# Nanobody variants against a GyrI-like protein

The target is a bacterial GyrI-like small molecule binding domain protein: METIVIKLNPELLENPDLDLRYTVPDRIEELSDKKIMDNGYDYLEGQNNPIGIWMKTESAEQNYQFIIDMLKKEMFLENDLSKSAEIYISKSDCDELENCKKVYPL

The starting nanobody, numbered sequentially along its chain: EVQLVESGGGLVQPGGSLTLSCAASGFTISRFENAWYRQAPGKKRELVAGIDVWGSIYYADSVKGRFTISRDNAKNSVYLQMNSLRAEDTAVYYCAAVYPKRGGPGSRLEYWGQGTLVTVSS

Co-folded model of the target and the binder:
């Protein structure tokens, strides 16, 4: 399984709400028909406790654009996440963000 | 050494007030989700109030409007102000700090205090 990480920084959110750690991965699972599945969340290093939402899929390279497209079309708890989210991928079952490649924004 | 230490419990009359304190040592309390739980005799432990790492606050319906949770990062402490106390608020109150970790079993960090007794009685 390959890795996709969605990083959210509360300083960049219109409406910081930690329920995003649940609503974002749940919606991705639903819209992708479980091709992209929830793999938990954690607190990342950085000012104001950014979170990492970790997803697993068969091909991160083929699936991360689906997430970008979804974020551009939908609001999540009154946030436009296409303006603030960072997305990282890895071809492995990555467990550290420093070992993942940033793909959004470029 | 990691510790959470509650203080401020005691005996109080109905309608009275108490302030509970929870001092953290060995870790930075603002990096954790913080909560107060209580357990009355013969009952399961229940969540009373919480404050998350982004500062959002939760209260149980039974205490909303009477209790206030706060966090003082400079003192590395969490507080619970309890007003308009009732007999049903009698319980041992526990401070908890939770740091979720992605990974398998045992990667989640949970720290708990020893508890402080609050008795509301005439």
């Amino acid at each position: 399984m390959e890795t996709i990480v969605i990083k959210l920084n509360p300083e960049l959110l219109e409406n910081p709400d930690l329920d995003l750690r649940y609503t974002v991965p749940d919606r991705i699972e639903e819209l992708s028909d479980k091709k992209i599945m929830d793999n938990g969340y954690d607190y990342l290093e950085g000012q104001n406790n950014p979170i990492g939402i970790w997803m697993k899929t068969e091909s991160a390279e083929q699936n991360y654009q689906f997430i970008i497209d979804m974020l551009k079309k939908e609001m999540f708890l009154e946030n436009d996440l296409s303006k603030s989210a960072e997305i990282y991928i890895s071809k492995s079952d990555c467990d550290e963000l420093e070992n993942c490649k940033k793909v959004y924004p470029l | 050494e990691v510790q959470l230490v509650e203080s401020g419990g005691g005996l109080v009359q109905p309608g009275g007030s108490l302030t509970l304190s929870c001092a953290a040592s060995g870790f930075t309390i603002s990096r954790f989700e913080n909560a107060w739980y209580r357990q009355a005799p013969g009952k399961k432990r229940e969540l009373v109030a919480g404050i998350d790492v982004w500062g959002s606050i939760y209260y149980a319906d039974s205490v909303k409007g009477r209790f206030t949770i706060s966090r003082d990062n400079a003192k590395n402490s969490v507080y619970l102000q309890m007003n308009s106390l009732r007999a049903e608020d009698t319980a041992v109150y526990y401070c908890a700090a939770v740091y979720p970790k992605r990974g398998g079993p045992g990667s989640r960090l949970e720290y708990w205090g020893q508890g402080t007794l609050v008795t509301v009685s005439s």

All structures here are computer models, and the binding effects are predicted from them rather than measured.

## W54V+Y99F

The binder's Trp54, in CDR2, lies against target Pro10, Leu13, Pro16, Asp17, Leu18 and Ile51 and hydrogen-bonds to the Asn49 backbone. Tyr99, in CDR3, touches target Tyr43 and bonds to its backbone. Before this design goes on an order sheet, should we expect it to hurt binding?

Yes, predicted binding suffers badly, so the starting design stays. The model cannot place the variant reliably. Both changes remove a hydrogen-bonding group and valine offers much less surface, but their effects cannot be separated.

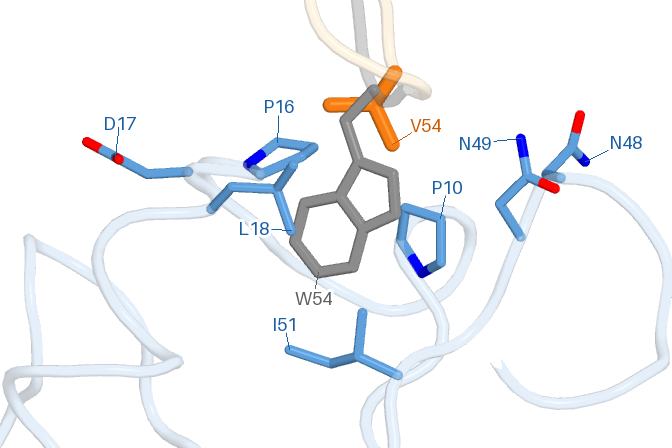
W54V overlaid on the earlier pose near target Pro10, Leu18, Asn49 and Ile51, with the old side chain gray, the new one orange and target residues blue. Dashes in these pictures mark polar contacts in a single prediction; the discussion ignores those that don't recur across predictions.

## S56G+P105G

Neither Ser56 in CDR2 nor Pro105 in CDR3 keeps a steady contact with the target. Which way does predicted affinity move when both become glycine?

It moves upward, and both changes are carried forward. Neither glycine makes a lasting contact, and binder Glu33 loses its hydrogen bond to target Tyr43, so the contacts do not explain the gain. Added backbone freedom may help the loops settle.

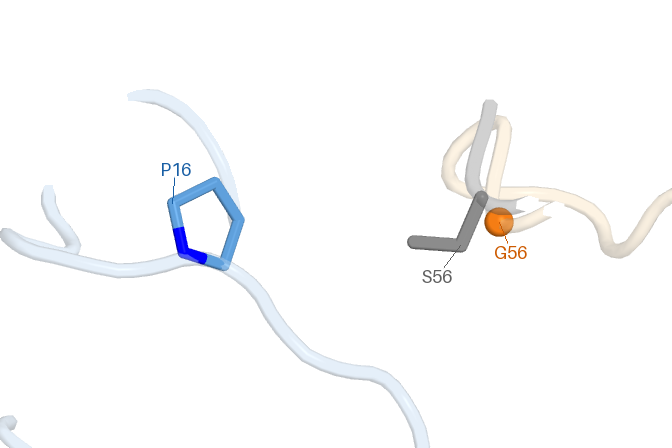
S56G beside target Pro16.

## F32W+R102L

Phe32 in CDR1 grazes target Tyr43. Arg102 in CDR3 forms a salt bridge with target Asp42, bonds to the Asp95 backbone, and meets Gly40, Tyr41 and the target's own Trp54. Does this pair tighten or loosen the modelled complex?

It loosens it, and the pair is dropped. Trp32 has no stable contact and Leu102 only brushes target Tyr41 and Asp42, although binder Glu33 regains its bond to Tyr43. Losing arginine's charge and reach is a plausible cause.

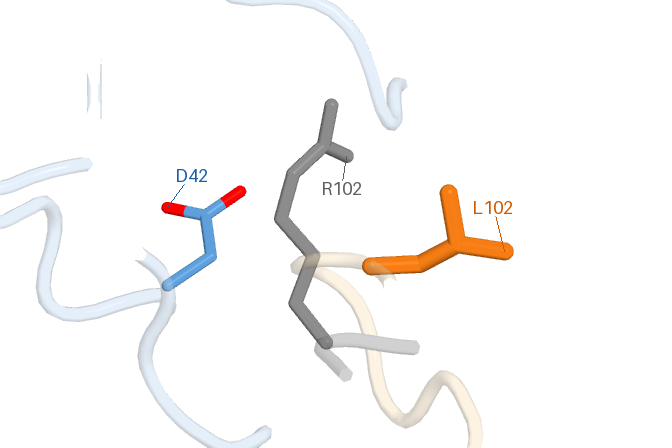
R102L near target Asp42, with the old binder overlaid on the new pose.

## N34S

Asn34 in CDR1 has no regular partner on the target. With serine here, does the design gain or lose affinity against the best design so far?

It gains predicted affinity, and N34S is kept. Ser34 also stays off the target, but its neighbour Glu33 now hydrogen-bonds to target Tyr41 and Tyr43. The smaller side chain may let that glutamate sit better.

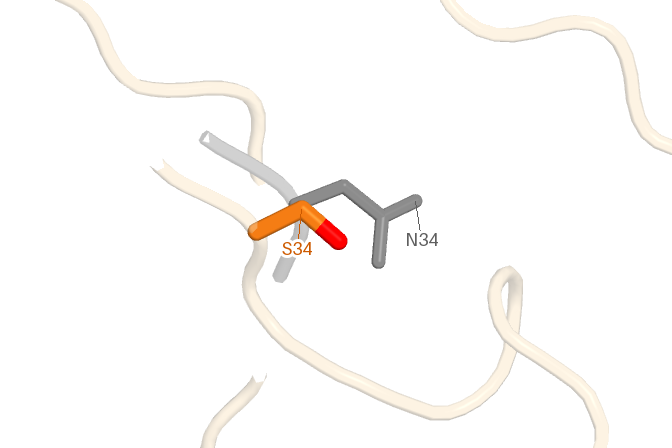
N34S, with no target residue close enough to draw.

## W54Y+G104Y

Binder Trp54 covers the largely nonpolar patch around target Leu18, while Gly104 in CDR3 skims target Asp93 and Asp95. Would tyrosines at both positions bind any differently from the best design so far?

Yes, far more weakly in the prediction. No dependable pose emerges, so contacts cannot show whether the smaller ring at 54 or the added bulk at 104 matters more.

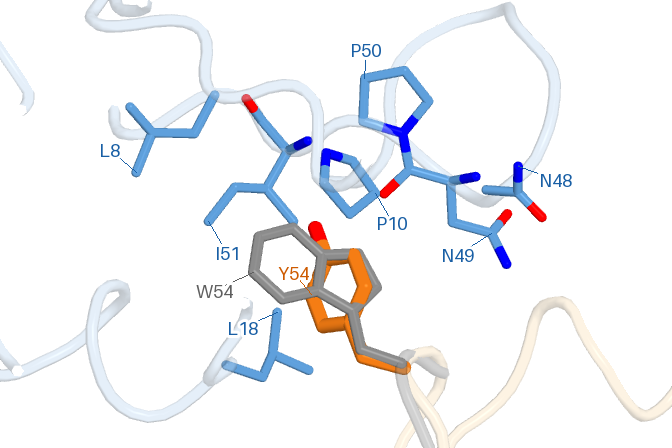
W54Y overlaid on the earlier pose near target Leu8, Pro10, Leu18 and Ile51.

## R102S

Binder Arg102 pairs with target Asp42, bonds to the Asp95 backbone and rests against target Gly40 and Trp54. If we order the serine version, should we expect binding to suffer?

Yes, the predicted loss is large. Ser102 still touches Asp42, but the salt bridge and other contacts are gone. This acidic part of the target appears to need a long, positive side chain.

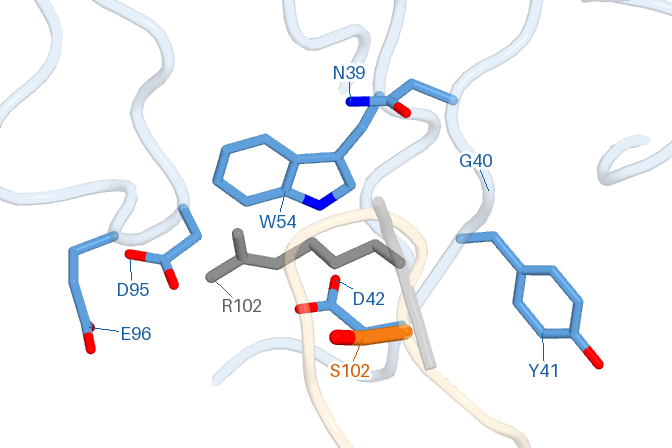
R102S with target Gly40, Asp42, Trp54 and Asp95.

## E33K+D52S

Binder Glu33 forms a salt bridge with target Arg21 and bonds to Tyr41 and Tyr43. Asp52 in CDR2 leans on target Leu18. In which direction do these changes shift affinity?

Predicted affinity falls steeply, and the model finds no convincing arrangement. Lysine would put a positive charge beside Arg21, a likely source of repulsion, though D52S may contribute.

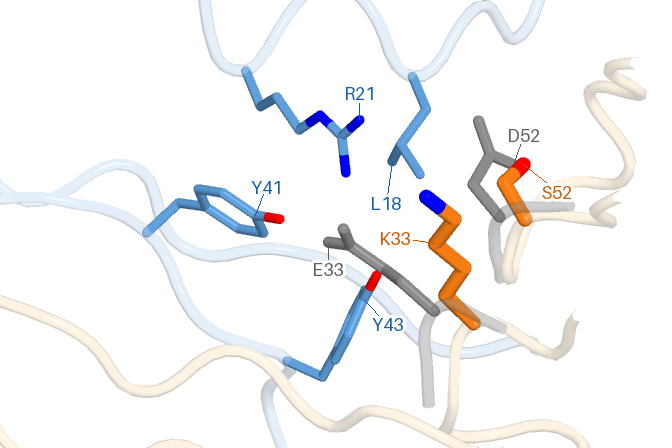
E33K+D52S with target Leu18, Arg21, Tyr41 and Tyr43.

## W54Y

Binder Trp54 spans target Pro10, Leu18 and Ile51 while bonding to the Asn49 backbone. Does tyrosine alone tighten or loosen the computed complex?

It loosens it greatly, leaving no reliable pose. An aromatic ring is apparently not enough. Tryptophan's fused rings probably fill the patch and position a hydrogen-bond donor in a way tyrosine cannot.

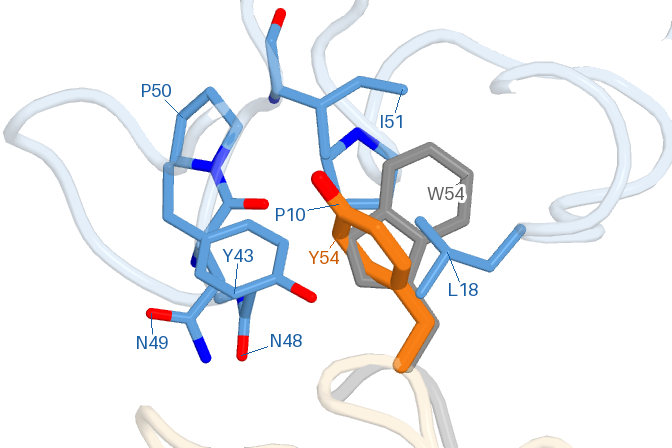
W54Y overlaid on the earlier pose near target Pro10, Leu18, Tyr43 and Asn49.

## R108S

Arg108 in CDR3 makes no persistent contact with the target. Does the serine variant gain or lose affinity?

It loses a great deal of predicted affinity. Ser108 has no steady contact either, but binder Arg102 loses its bond to the target Asp95 backbone, and binder Gly103 its backbone bond to target Asn39. Arg108 may therefore help hold CDR3 in shape.

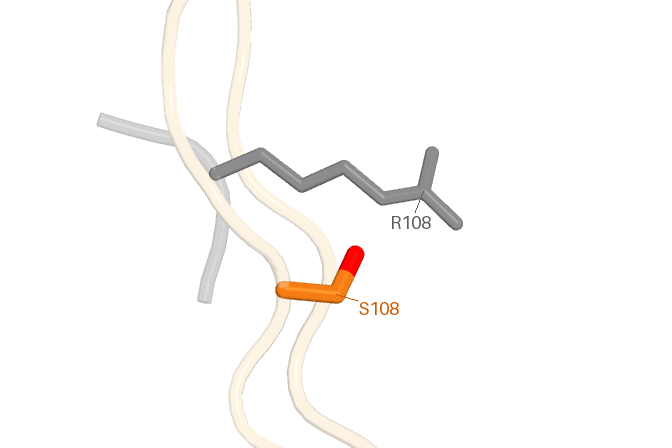
R108S, with no target residue near enough to show.

## P100E+S107V

In CDR3, Pro100 sits against target Tyr41 and Tyr43, while Ser107 has no consistent contact. Would this pair make the nanobody bind any differently?

Yes, it is predicted to bind more weakly. Glu100 only grazes Tyr41, and Val107 stays off the target. Binder Lys101 gains contact with target Asp42, and Arg102 a backbone bond to Tyr41, but binder Glu33 and Tyr99 lose their bonds to the target tyrosines. Proline's rigid ring may support that network.

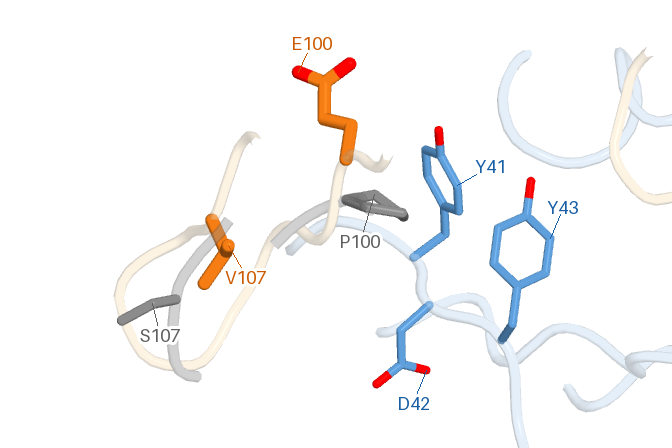
P100E+S107V with target Tyr41, Asp42 and Tyr43.

## D52Y+W54M

Binder Asp52 and Trp54 both touch target Leu18, with Trp54 also covering the surrounding patch. Before ordering tyrosine and methionine in their place, should we expect any harm?

Yes, computed binding is much poorer, and the pose is uncertain. Methionine is hydrophobic but lacks tryptophan's flat face and ring NH, which may explain the loss. The part played by D52Y is unresolved.

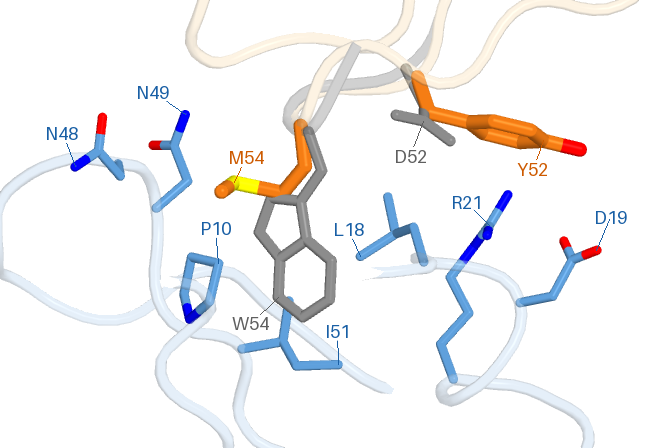
D52Y+W54M overlaid on the earlier pose near target Pro10, Leu18, Arg21 and Ile51.

## S30L+W54N

Ser30 in CDR1 hydrogen-bonds through its backbone to target Asn49, whose own backbone bonds to binder Trp54. Does predicted affinity rise or fall with this pair?

It falls sharply, with no trustworthy pose to inspect. Small, polar asparagine seems poorly suited to the prolines and leucines of this patch, although S30L is not tested separately.

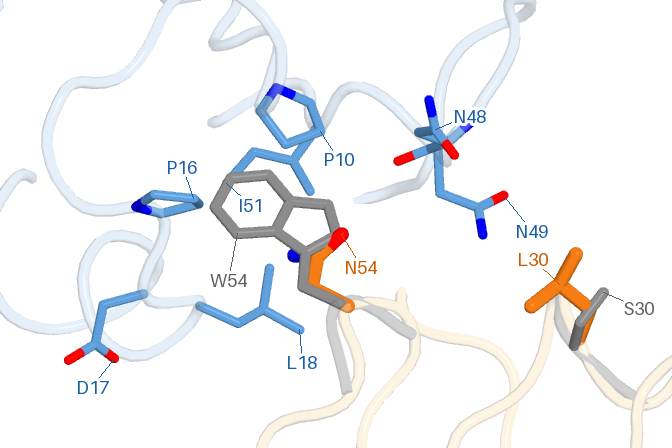
S30L+W54N overlaid on the earlier pose near target Pro10, Leu18 and Asn49.

## R31S+E33Q

In CDR1, Arg31 hydrogen-bonds to target Asn49, and Glu33 engages target Arg21, Tyr41 and Tyr43. Does removing both charges tighten or loosen the modelled complex?

It loosens it considerably. Gln33 keeps the tyrosine bonds but loses the salt bridge, and Ser31 only skims Tyr43 and Asn49. Binder Arg102 and Gly103 also lose their bonds to target Asp42, Asp95 and Asn39, though Arg102 gains one to the Cys94 backbone. The charge at 33 probably matters, but either change could contribute.

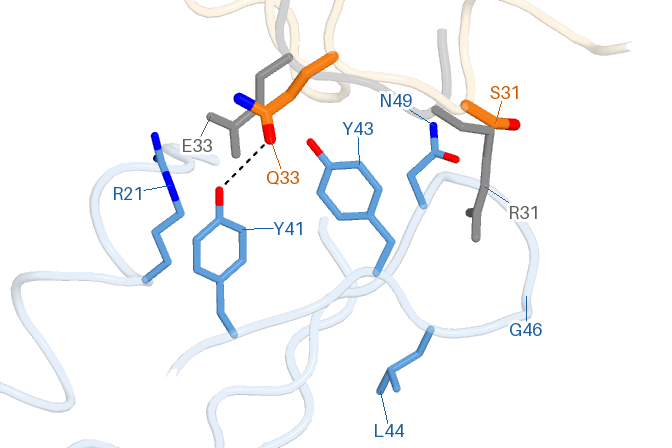
R31S+E33Q with target Arg21, Tyr41, Tyr43 and Asn49.

## W54N+P100N

Binder Trp54 rests on the patch around target Leu18, and binder Pro100 on target Tyr41 and Tyr43. Is affinity gained or lost when both become asparagine?

Much of the predicted affinity is lost, and the model cannot settle on a placement. Trading two rings for polar amides likely sacrifices nonpolar packing.

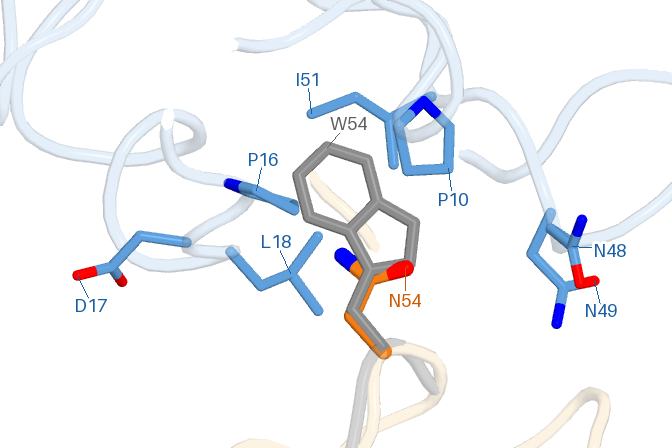
W54N overlaid on the earlier pose near target Pro10, Pro16, Leu18 and Ile51.

## R102A+G103I

Binder Arg102 bonds to target Asp42 and Asp95, and the adjacent Gly103 pairs backbone to backbone with target Asn39. Would this design bind differently from the best design so far?

Yes, far more weakly according to the model. Ala102 just brushes target Tyr41, and Ile103 lies against target Trp54. That nonpolar contact apparently cannot replace the lost salt bridge and hydrogen bonds.

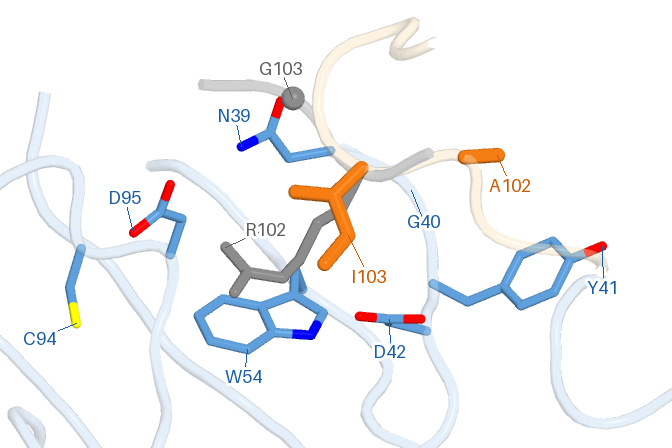
R102A+G103I with target Asn39, Asp42, Trp54 and Asp95.

## I57T+K101H

Ile57 in CDR2 has no lasting target contact, and Lys101 in CDR3 lightly touches target Gly40 and Tyr41. Before this pair goes on order, is it expected to hurt binding?

No, it improves predicted binding, and both changes are carried forward. Thr57 and His101 contact the target as little as their predecessors, but binder Arg102 adds a bond to the target Cys94 backbone. A small adjustment of CDR3 could be responsible, though neither change can be credited alone.

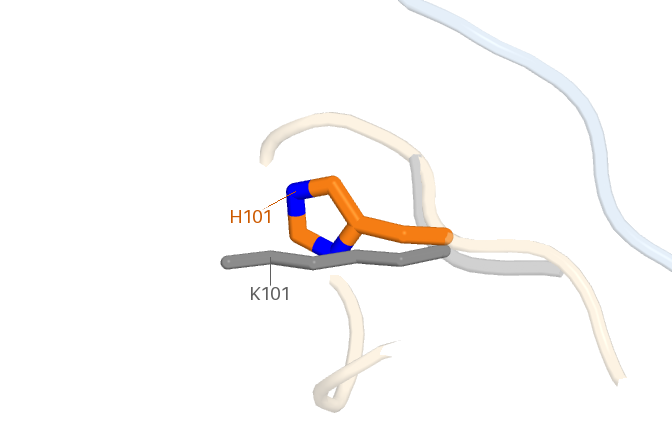
K101H, with no target residue within drawing range.

## G103R

Binder Gly103 makes a backbone hydrogen bond with target Asn39. In which direction does arginine here shift affinity?

Predicted affinity drops a long way. Arg103 touches Asn39 without that bond. Binder Arg31 and Arg102 lose their bonds to the backbones of target Tyr43 and Cys94, respectively, and binder Tyr99 loses contact with target Asp42. A bulky side chain probably prevents the close backbone approach that glycine allows.

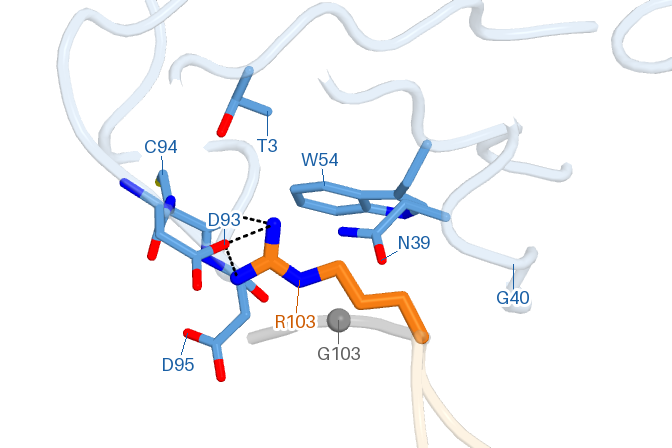
G103R with target Asn39, Gly40, Trp54 and Cys94.

## S30T

Binder Ser30 reaches target Asn49 through a backbone hydrogen bond. Does threonine tighten or loosen the modelled complex?

It does neither to any clear degree, so serine stays. Thr30 makes the same bond, which presumably tolerates a similar side chain because the backbone does the work.

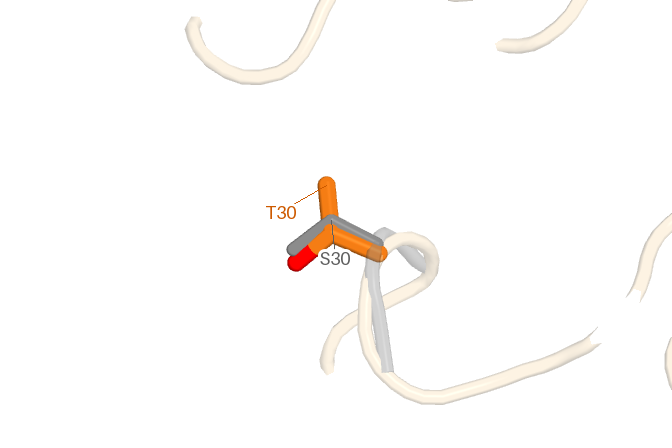
S30T, with no target residue close enough to appear.

## G103L+G104H

Binder Gly103 bonds to target Asn39, and Gly104 grazes target Cys94 and Asp95. Does enlarging both gain or lose affinity?

The design loses heavily in predicted affinity. Neither new residue holds a target contact, and binder Tyr99 loses its contact with target Asp42. Bulk again seems to disturb this stretch of CDR3.

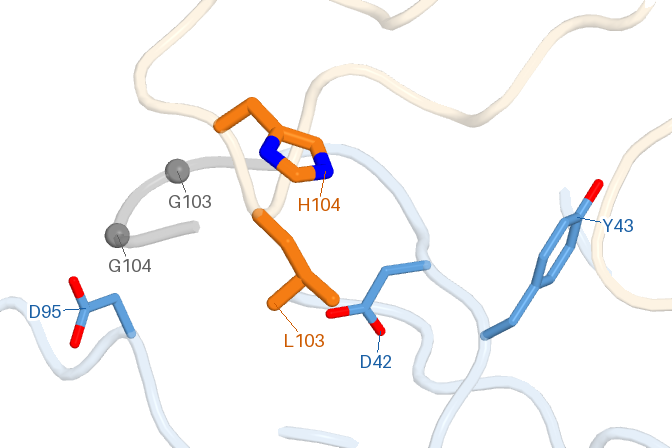
G103L+G104H near target Asp42, Tyr43 and Asp95, with the old binder overlaid on the new pose.

## The resulting design and the target's preferences

The best design overall carries N34S+S56G+I57T+K101H+P105G and is predicted to bind far better than the start: EVQLVESGGGLVQPGGSLTLSCAASGFTISRFESAWYRQAPGKKRELVAGIDVWGGTYYADSVKGRFTISRDNAKNSVYLQMNSLRAEDTAVYYCAAVYPHRGGGGSRLEYWGQGTLVTVSS

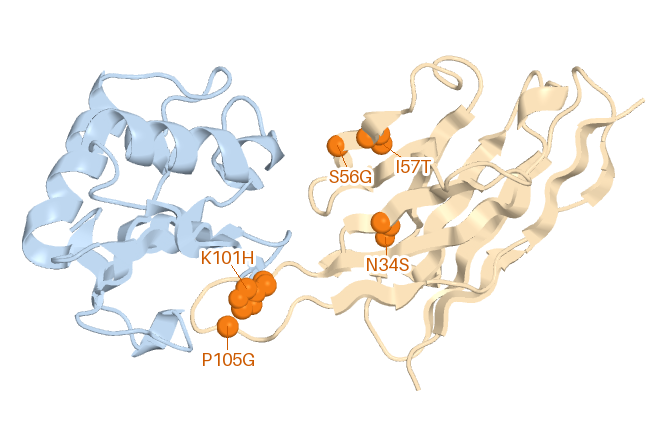
The final complex, with the target pale blue, the binder pale orange and side chains that differ from the start as orange spheres.

The predictions favor tryptophan at binder position 54, covering the nonpolar patch and bonding to the target Asn49 backbone. They favor glutamate at 33, facing target Arg21, Tyr41 and Tyr43, and arginine at 102, reaching target Asp42 and the Cys94 and Asp95 backbones. Binder Arg31, Val53, Tyr99 and Pro100 gather around target Tyr43, while glycine at 103 appears to let the backbone meet target Asn39. Position 30 accepts serine or threonine.

The predictions argue against replacing binder Trp54, even with another aromatic, against removing the charges at 33 or 102, and against adding bulk at 103. Arg108 is also worth keeping despite its lack of direct contact. The predicted gains come from positions that scarcely touch the target, which suggests preserving the main contacts and varying the residues that may help position them.